# Fitting an antibody to a TfoX domain

Let's begin with a phenylalanine. It sits in a loop of our target, a TfoX N-terminal domain-containing protein from the Bacteroidota/Chlorobiota group, and our starting antibody Fv meets it with tryptophan, leucine and methionine.

The target: MNALNKYNEAGESIEGAVSSNFFGKPCFKYNGKAFLSFFQEQMVFKLTNPEIHKEAMSLTGTKLFDPSGKNRPMKQWVQIPSEYSEKLIYFAEKAKEL

The starting antibody: VH: EVQLVQSGPELKKPGASVKVSCKASGYDITFDGINWVRQAPGQGLEWMGWIDADLDMTTYADDFKGRFVFSLDTSVSTAYLQISSLKAEDTAVYYCEREGEIYNWGQGTLVTVSS VL: DIQVTQSPSSLSASVGDRVTITCITSTDANYDLNWYQQKPGKVPKLLISGMGKLQPGVPSRFSGSGSGTDFTLTISSLQPEDVATYYCLQMAFIPQTFGQGTKVEIK

The two are predicted to dock like this:
Amino acid sequence: MNALNKYNEAGESIEGAVSSNFFGKPCFKYNGKAFLSFFQEQMVFKLTNPEIHKEAMSLTGTKLFDPSGKNRPMKQWVQIPSEYSEKLIYFAEKAKEL
Amino acid sequence: EVQLVQSGPELKKPGASVKVSCKASGYDITFDGINWVRQAPGQGLEWMGWIDADLDMTTYADDFKGRFVFSLDTSVSTAYLQISSLKAEDTAVYYCEREGEIYNWGQGTLVTVSS
Amino acid sequence: DIQVTQSPSSLSASVGDRVTITCITSTDANYDLNWYQQKPGKVPKLLISGMGKLQPGVPSRFSGSGSGTDFTLTISSLQPEDVATYYCLQMAFIPQTFGQGTKVEIK
């Protein structure tokens, strides 16, 4: 299953999540707040819990999301490489939990 | 239903300032970002940047850094575009656009800058 | 900045014709390209959002395809009400960049 399909399945599996857009990117919102996005074939998660954020950032190749492309990363948004596919649902649920 | 209603046309002299308003109704203005788009007379569309209150982000295209300022007043559900030190080449229609599950456009505001 | 080359700049076709408009980006834009329609004297209207999503209320004769650098808007059977200028917008990188537009007319 390709990365885009995994993104859609993860977002659609979260009760109350609504497909939307921000920064010209697809996202899912919960209660009007974006928590999950898709960029460069990778899922991007809003992780406000410091322990979860640290856990995500410890994965090799993970980086902060920078939709500008100009080294202006969004500190709470973590872009995780697709090879960590078994962790994607876990991080999506943690992102929703804001 | 969602509507974006913009302020009326403006006639200004070079060096003046203008503030275009974009009043949102039918949704919480903090839920979705607002794009600003410019169209000079007889020309194509030009992306100016966006503002999103929930993400606390304001971003400008390079040509619009400096004299162009986006803001939000959530107490009156209104987005603003302020242009300072107006130049003749700022003459254009300025659109606001909501970016969410549904995309909505304001009707546009013509700003004319002439001597 | 990503360059967007939209072609053709104008076209003239008969009612019922299949019409194809292309946008080519200078850098991989992933799936992040919108298509807009602007009828004379009117505000722009989003037809197709990123990933080829047809917007509510847009006739099914409109479709968007492509990813990476090559993107296509297709009108399967041109109608008189489709006379407009069409724009693509790449949204992968800042600044977002519109194509120059394609003016569609009826013969």
């Amino acid at each position: 299953m390709n990365a885009l399909n995994k993104y859609n399945e993860a977002g659609e599996s979260i009760e109350g999540a609504v497909s939307s857009n921000f920064f010209g990117k697809p996202c899912f919102k919960y209660n009007g707040k974006a928590f999950l996005s898709f960029f460069q074939e990778q899922m991007v998660f809003k992780l406000t819990n410091p322990e979860i954020h640290k856990e995500a950032m410890s994965l090799t190749g993970t980086k902060l999301f920078d939709p500008s492309g100009k080294n202006r990363p969004m500190k709470q948004w973590v872009q995780i490489p697709s090879e960590y596919s078994e962790k994607l649902i876990y991080f999506a649920e943690k992102a929703k939990e804001l | 239903e969602v509507q974006l209603v913009q302020s009326g046309p403006e006639l200004k002299k070079p060096g003046a300032s203008v503030k275009v308003s974009c009043k949102a109704s039918g949704y919480d203005i903090t839920f979705d970002g607002i794009n600003w788009v410019r169209q000079a007379p007889g020309q194509g569309l030009e992306w100016m940047g966006w503002i999103d209150a929930d993400l606390d982000m304001t971003t400008y295209a390079d040509d619009f850094k400096g004299r162009f300022v986006f803001s939000l007043d959530t107490s009156v559900s209104t987005a603003y575009l302020q242009i300072s030190s107006l130049k003749a080449e700022d003459t254009a229609v300025y659109y606001c656009e909501r970016e969410g599950e549904i995309y909505n456009w304001g009707q546009g505001t013509l700003v004319t800058v002439s001597s | 900045d990503i360059q967007v080359t939209q072609s053709p700049s104008s076209l003239s076709a008969s009612v019922g014709d299949r019409v194809t408009i292309t946008c080519i980006t200078s850098t991989d834009a992933n799936y992040d390209l919108n298509w807009y329609q602007q009828k004379p004297g009117k505000v722009p209207k989003l037809l197709i959002s990123g990933m080829g999503k047809l917007q509510p209320g847009v006739p099914s004769r409109f479709s968007g395809s492509g990813s990476g650098t090559d993107f296509t808007l297709t009108i399967s059977s041109l109608q008189p009400e489709d006379v407009a200028t069409y724009y693509c917008l790449q949204m992968a990188f800042i600044p977002q960049t519109f194509g120059q537009g394609t003016k569609v007319e009826i013969k």

That phenylalanine is Phe23. Antibody residues are labelled heavy or light and numbered sequentially along each chain; unlabelled residues are the target's. Every structure and outcome here is computed, and none comes from an assay. We compare each variant with the parent sequence, the best design so far.

## 1. Light F93Y

Light F93Y, in CDR-L3, scores above the start and becomes the parent sequence. The phenylalanine rests against Phe39, whereas the tyrosine finds no steady partner. Light Asp1 gains a salt bridge to Lys70, but the local contacts don't explain the result.

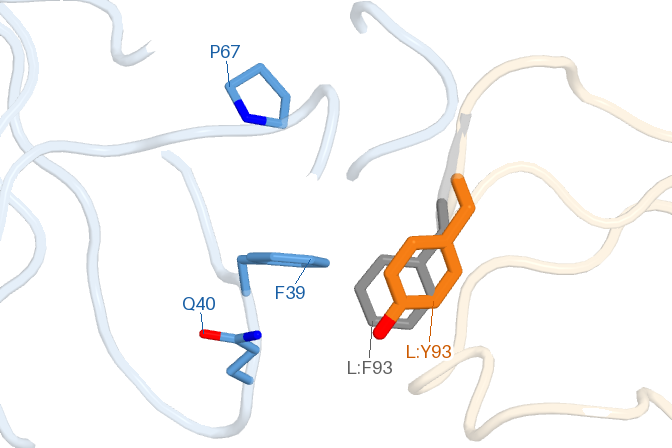
Light F93Y, with the old side chain gray, the new one orange, and target Phe39, Gln40 and Pro67 blue. In every panel, a dashed line is a polar contact in that particular model; the discussion ignores those that don't recur across predictions.

## 2. Heavy E101R, light N30W

Together, heavy E101R and light N30W are expected to hurt, so we set them aside. The arginine keeps a backbone hydrogen bond to Ser20 and reaches Val18, while the tryptophan covers Gln40 and Glu41. However, light Tyr31 loses its packing against Phe38 and Glu41, and the Lys70 salt bridge disappears, perhaps outweighing those additions.

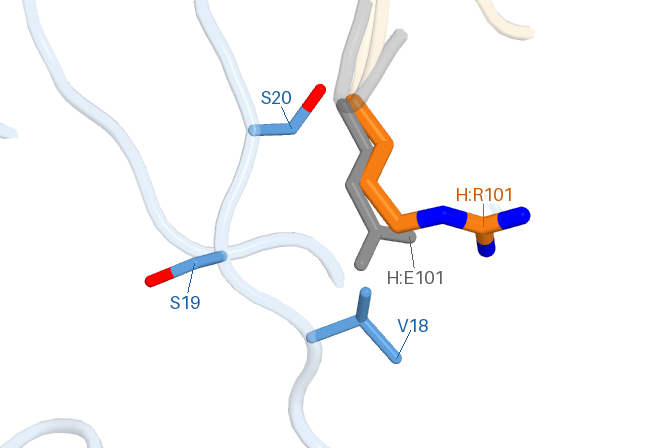
Heavy E101R beside target Val18, Ser19 and Ser20.

## 3. Heavy G100A and E101R, light D32Y

With heavy G100A, heavy E101R and light D32Y, predicted affinity is higher, and all three carry forward. In CDR-L1, light Asp32 offers a salt bridge to Lys25; tyrosine instead spreads across Lys25, Pro26, Phe38 and Phe39 and hydrogen-bonds to the Phe38 backbone. The alanine preserves a backbone bond to Asn21, and the arginine makes little contact. The ring plausibly contributes, though it isn't tested alone.

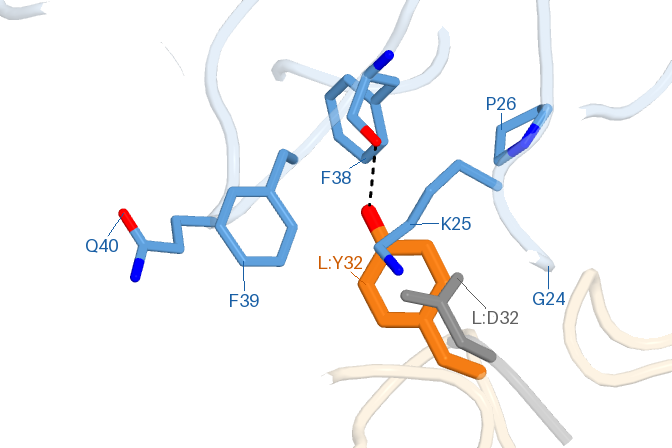
Light D32Y among target Lys25, Pro26, Phe38 and Phe39.

## 4. Heavy L55I, light Y93I

Heavy L55I with light Y93I brings a large predicted loss, and we drop both. Heavy Ile55 retains Phe22 and Phe23 and adds Met74. Light Tyr93, by now, touches Phe39 and Gly69 and hydrogen-bonds to Gln40; isoleucine only grazes the surface, which may explain the cost.

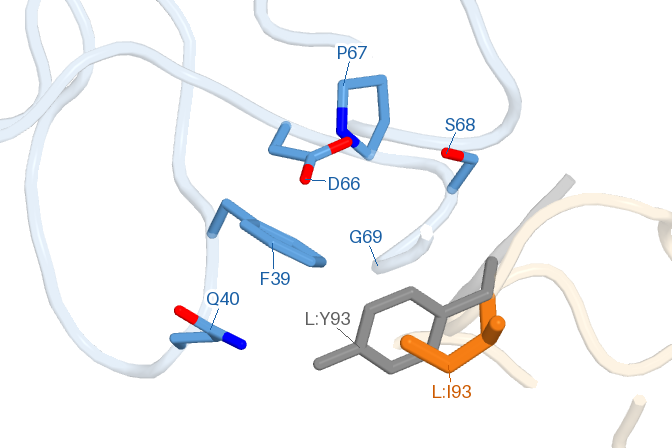
Light Y93I near target Phe39, Gln40 and Gly69.

## 5. Light N30W, A92Y and Q96F

The calculation favors light N30W, A92Y and Q96F, giving us a new parent sequence. Each places a ring where the old side chain does little: light Trp30 against Gln40 and Glu41, light Tyr92 against Phe39, and light Phe96 against Phe23. The tyrosine also hydrogen-bonds to Gln40. Together they probably bury more surface, despite some lost CDR-L1 packing.

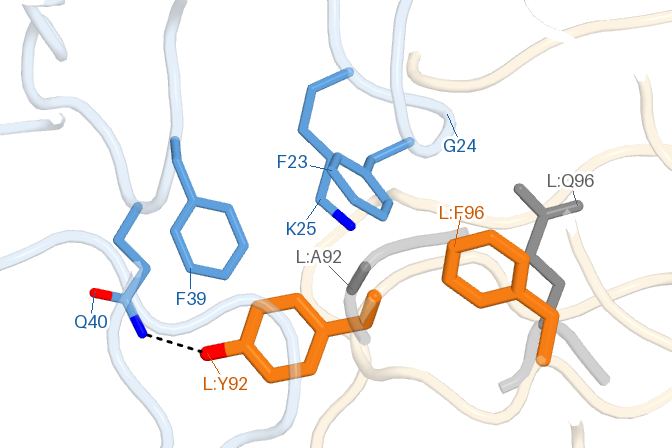
Light A92Y and Q96F with target Phe23, Phe39 and Gln40.

## 6. Heavy D32R, light W30K and F96I

Heavy D32R, light W30K and light F96I score far below the parent sequence, which stands. This variant cannot be placed reliably, so its contacts are unknown. We can only suspect that arginine repels Lys29, the aspartate's salt-bridge partner, and that removing the rings costs packing.

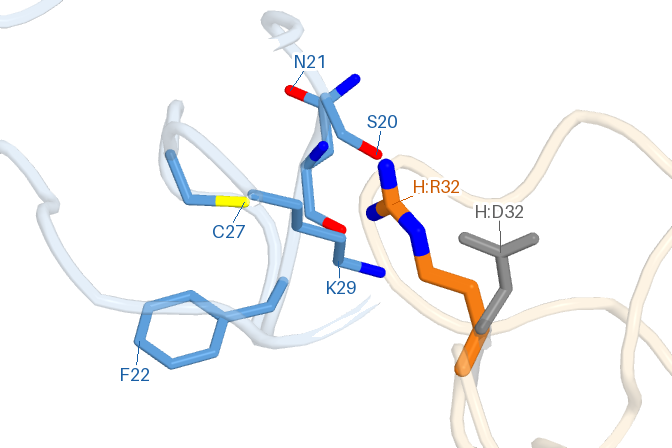
Heavy D32R, overlaid on the earlier design's pose, near target Ser20 and Lys29.

## 7. Light Y92F

Light Y92F alone lowers predicted affinity, so tyrosine stays. Phenylalanine preserves the Phe39 contact and the backbone bond to Lys25, but touches Gln40 without hydrogen-bonding to it. That suggests the hydroxyl itself is useful.

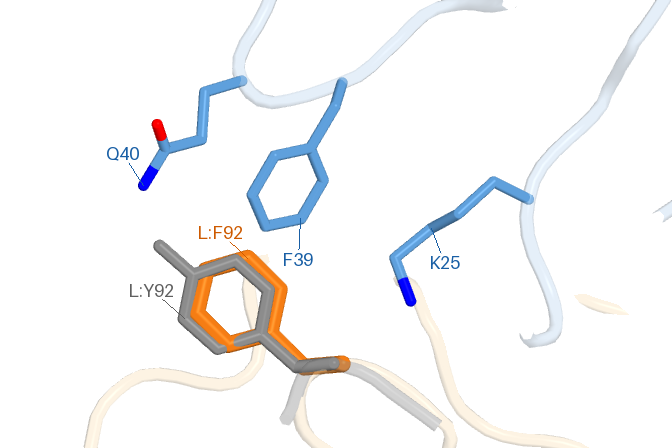
Light Y92F beside target Lys25, Phe39 and Gln40.

## 8. Heavy F31L and L55D

Heavy F31L and L55D leave the prediction about level and aren't adopted. In CDR-H1, leucine reproduces the Gly32 contact and the backbone bond to Lys29. In CDR-H2, aspartate trades Phe22, Phe23 and Trp77 for a salt bridge to Lys46, possibly an even exchange.

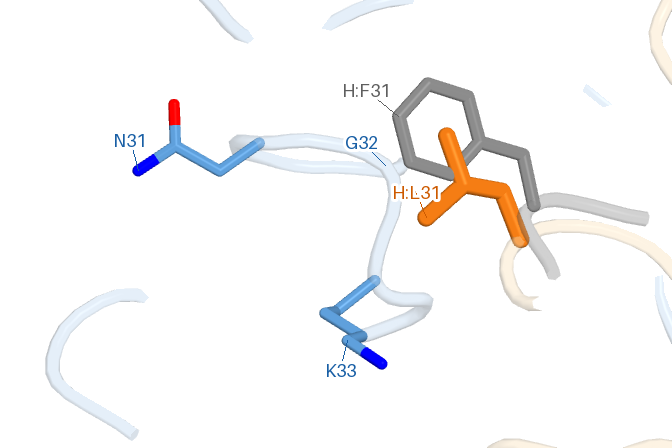
Heavy F31L near target Asn31, Gly32 and Lys33.

## 9. Heavy E99G

Heavy E99G is disfavored by the calculation, and we keep glutamate. This CDR-H3 side chain lies along Asn21 and Phe22 and hydrogen-bonds to the backbone of Phe23 and Gly24. Glycine offers only a backbone bond to Asn21, presumably leaving that loop less well held.

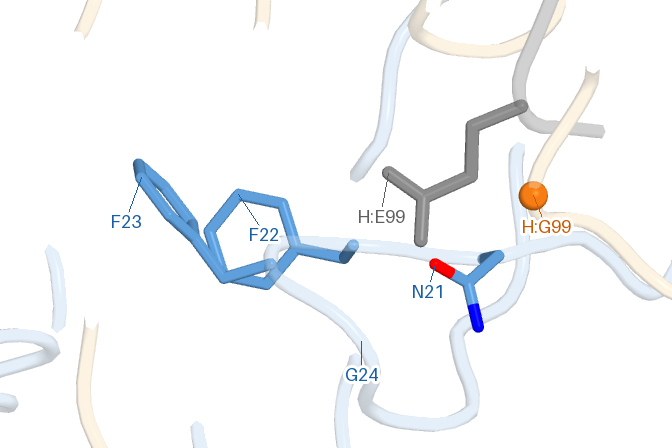
Heavy E99G beside target Asn21, Phe22, Phe23 and Gly24.

## 10. Heavy R101D, light Y32D

For heavy R101D with light Y32D, predicted affinity is much lower; neither is retained. Heavy Asp101 keeps the backbone bond to Ser20. Light Asp32, though, scarcely reaches Lys25 and Phe39 and lacks the tyrosine's current bond to the Gln40 backbone, making it the likelier cause.

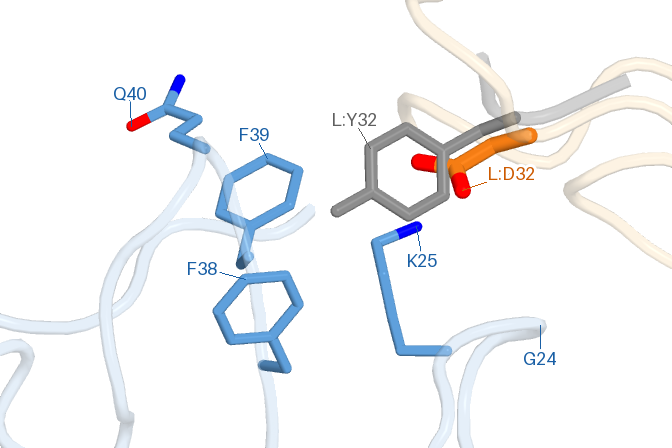
Light Y32D with target Lys25, Phe39 and Gln40.

## 11. Heavy D54Y

Heavy D54Y scores about even, so the parent sequence is unchanged. Tyrosine gives up the Lys33 salt bridge, keeps the bond to the Ala34 backbone, and adds packing and a hydrogen bond at Lys46. These effects may cancel.

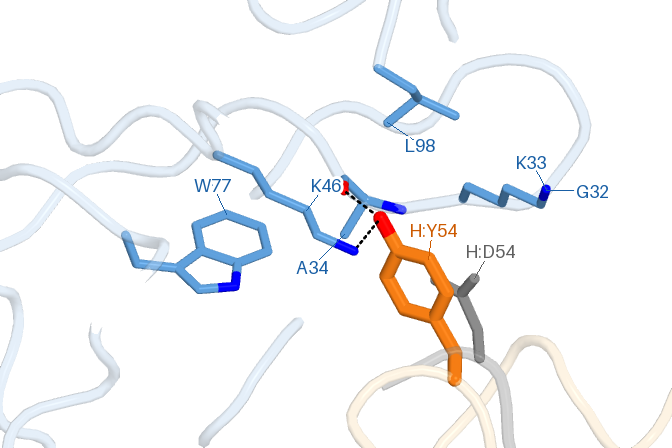
Heavy D54Y among target Lys33, Ala34 and Lys46.

## 12. Light I94L

Light I94L gives a predicted gain, and we keep it. Both isomers touch Phe23 and Pro67 and bond backbone to backbone with Pro67. The Ser68 contact fades, and heavy Arg101 picks up Ser19. Leucine may fit more comfortably, but the contacts offer no clear explanation.

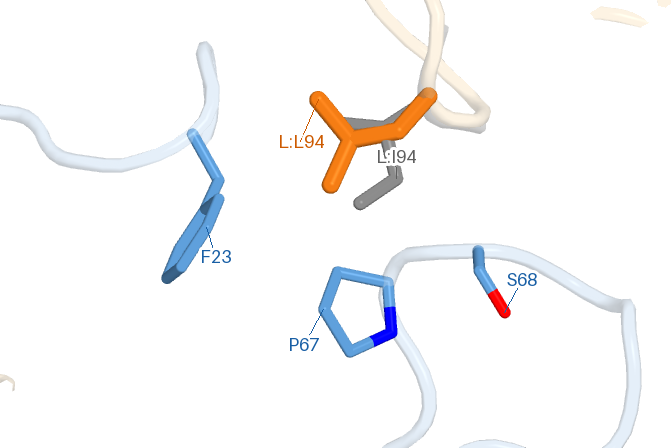
Light I94L beside target Phe23, Pro67 and Ser68.

## 13. Light Y32R, L94T and F96Y

Light Y32R, L94T and F96Y are expected to hurt badly and are discarded. Arginine exchanges Lys25, Phe39 and Gln40 for Pro26, while threonine lets go of Phe23 and largely of Pro67. Light Tyr96 adds a bond to the Phe23 backbone, apparently too little to compensate.

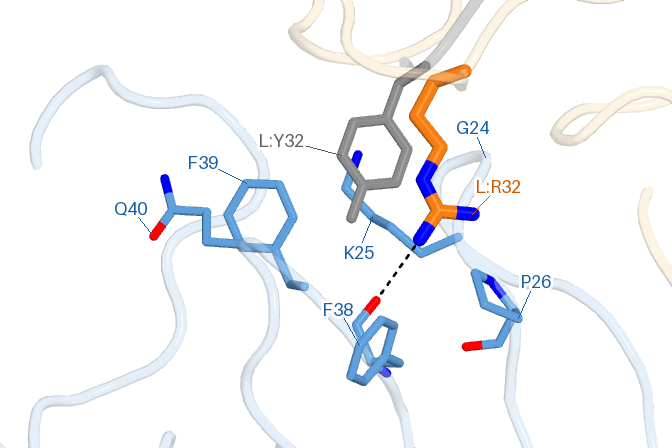
Light Y32R near target Lys25, Pro26, Phe39 and Gln40.

## 14. Heavy M57F, light M91V

Heavy M57F and light M91V score above the parent sequence and carry forward. Their partners stay the same: Phe23 and Met74 for heavy Phe57, Gly24 and Lys25 for light Val91. Heavy Trp50 gains Phe22. Replacing flexible methionines might firm up the fit, although we can't separate the two changes.

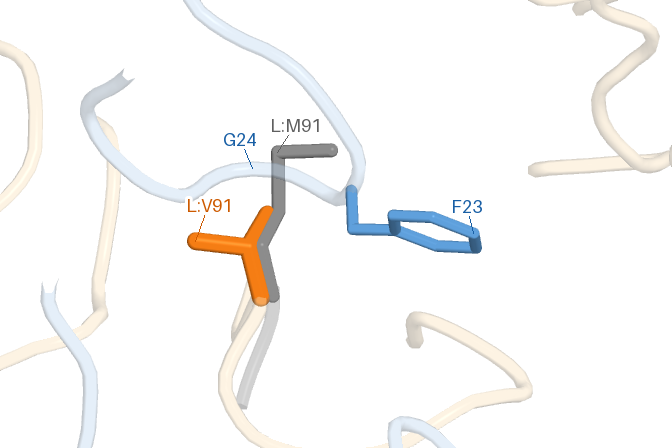
Light M91V beside target Phe23 and Gly24.

## 15. Heavy L55I, light Y31K

Heavy L55I with light Y31K makes little predicted difference, and we retain the parent sequence. Isoleucine swaps Trp77 for Met74. Lysine loses the tyrosine's hydrogen bond to Glu41, but light Trp30 forms one instead, perhaps cushioning the loss.

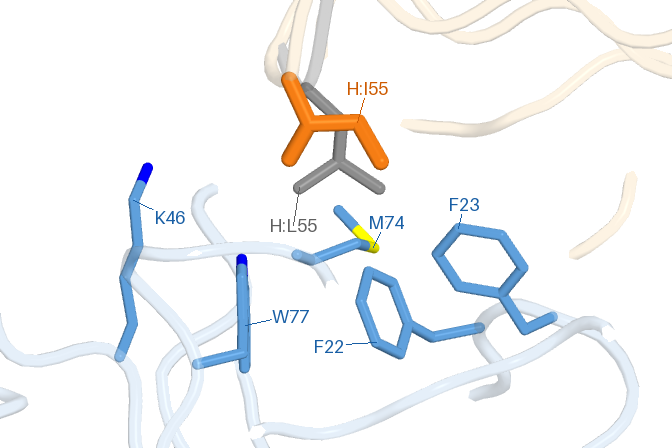
Heavy L55I among target Phe22, Phe23, Met74 and Trp77.

## What this target wants

Our best design is variant 14, with far higher predicted affinity than the start and a confidently modelled interface.

Its sequence: VH: EVQLVQSGPELKKPGASVKVSCKASGYDITFDGINWVRQAPGQGLEWMGWIDADLDFTTYADDFKGRFVFSLDTSVSTAYLQISSLKAEDTAVYYCEREARIYNWGQGTLVTVSS VL: DIQVTQSPSSLSASVGDRVTITCITSTDAWYYLNWYQQKPGKVPKLLISGMGKLQPGVPSRFSGSGSGTDFTLTISSLQPEDVATYYCLQVYYLPFTFGQGTKVEIK

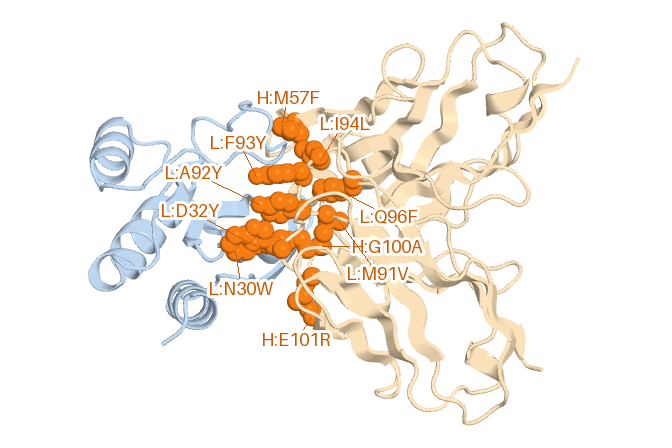
The final complex, target pale blue and antibody pale orange, with side chains that differ from the start as orange spheres.

So we return to Phe23. The predictions favor surrounding it with hydrophobic side chains, here heavy Trp50, heavy Phe57, light Leu94 and light Phe96, while heavy Glu99 hydrogen-bonds to its backbone. Around Lys25, Phe39 and Gln40, they favor tyrosines at light 32, 92 and 93, combining broad rings with hydrogen bonds. Heavy 31, 54 and 55 and light 31 appear more tolerant.

They disfavor removing the heavy Glu99 side chain or the light Tyr92 hydroxyl. On the less direct evidence of combined changes, they also argue against charge at light 32, isoleucine at light 93, threonine at light 94, and a positive residue at heavy 32, facing Lys29.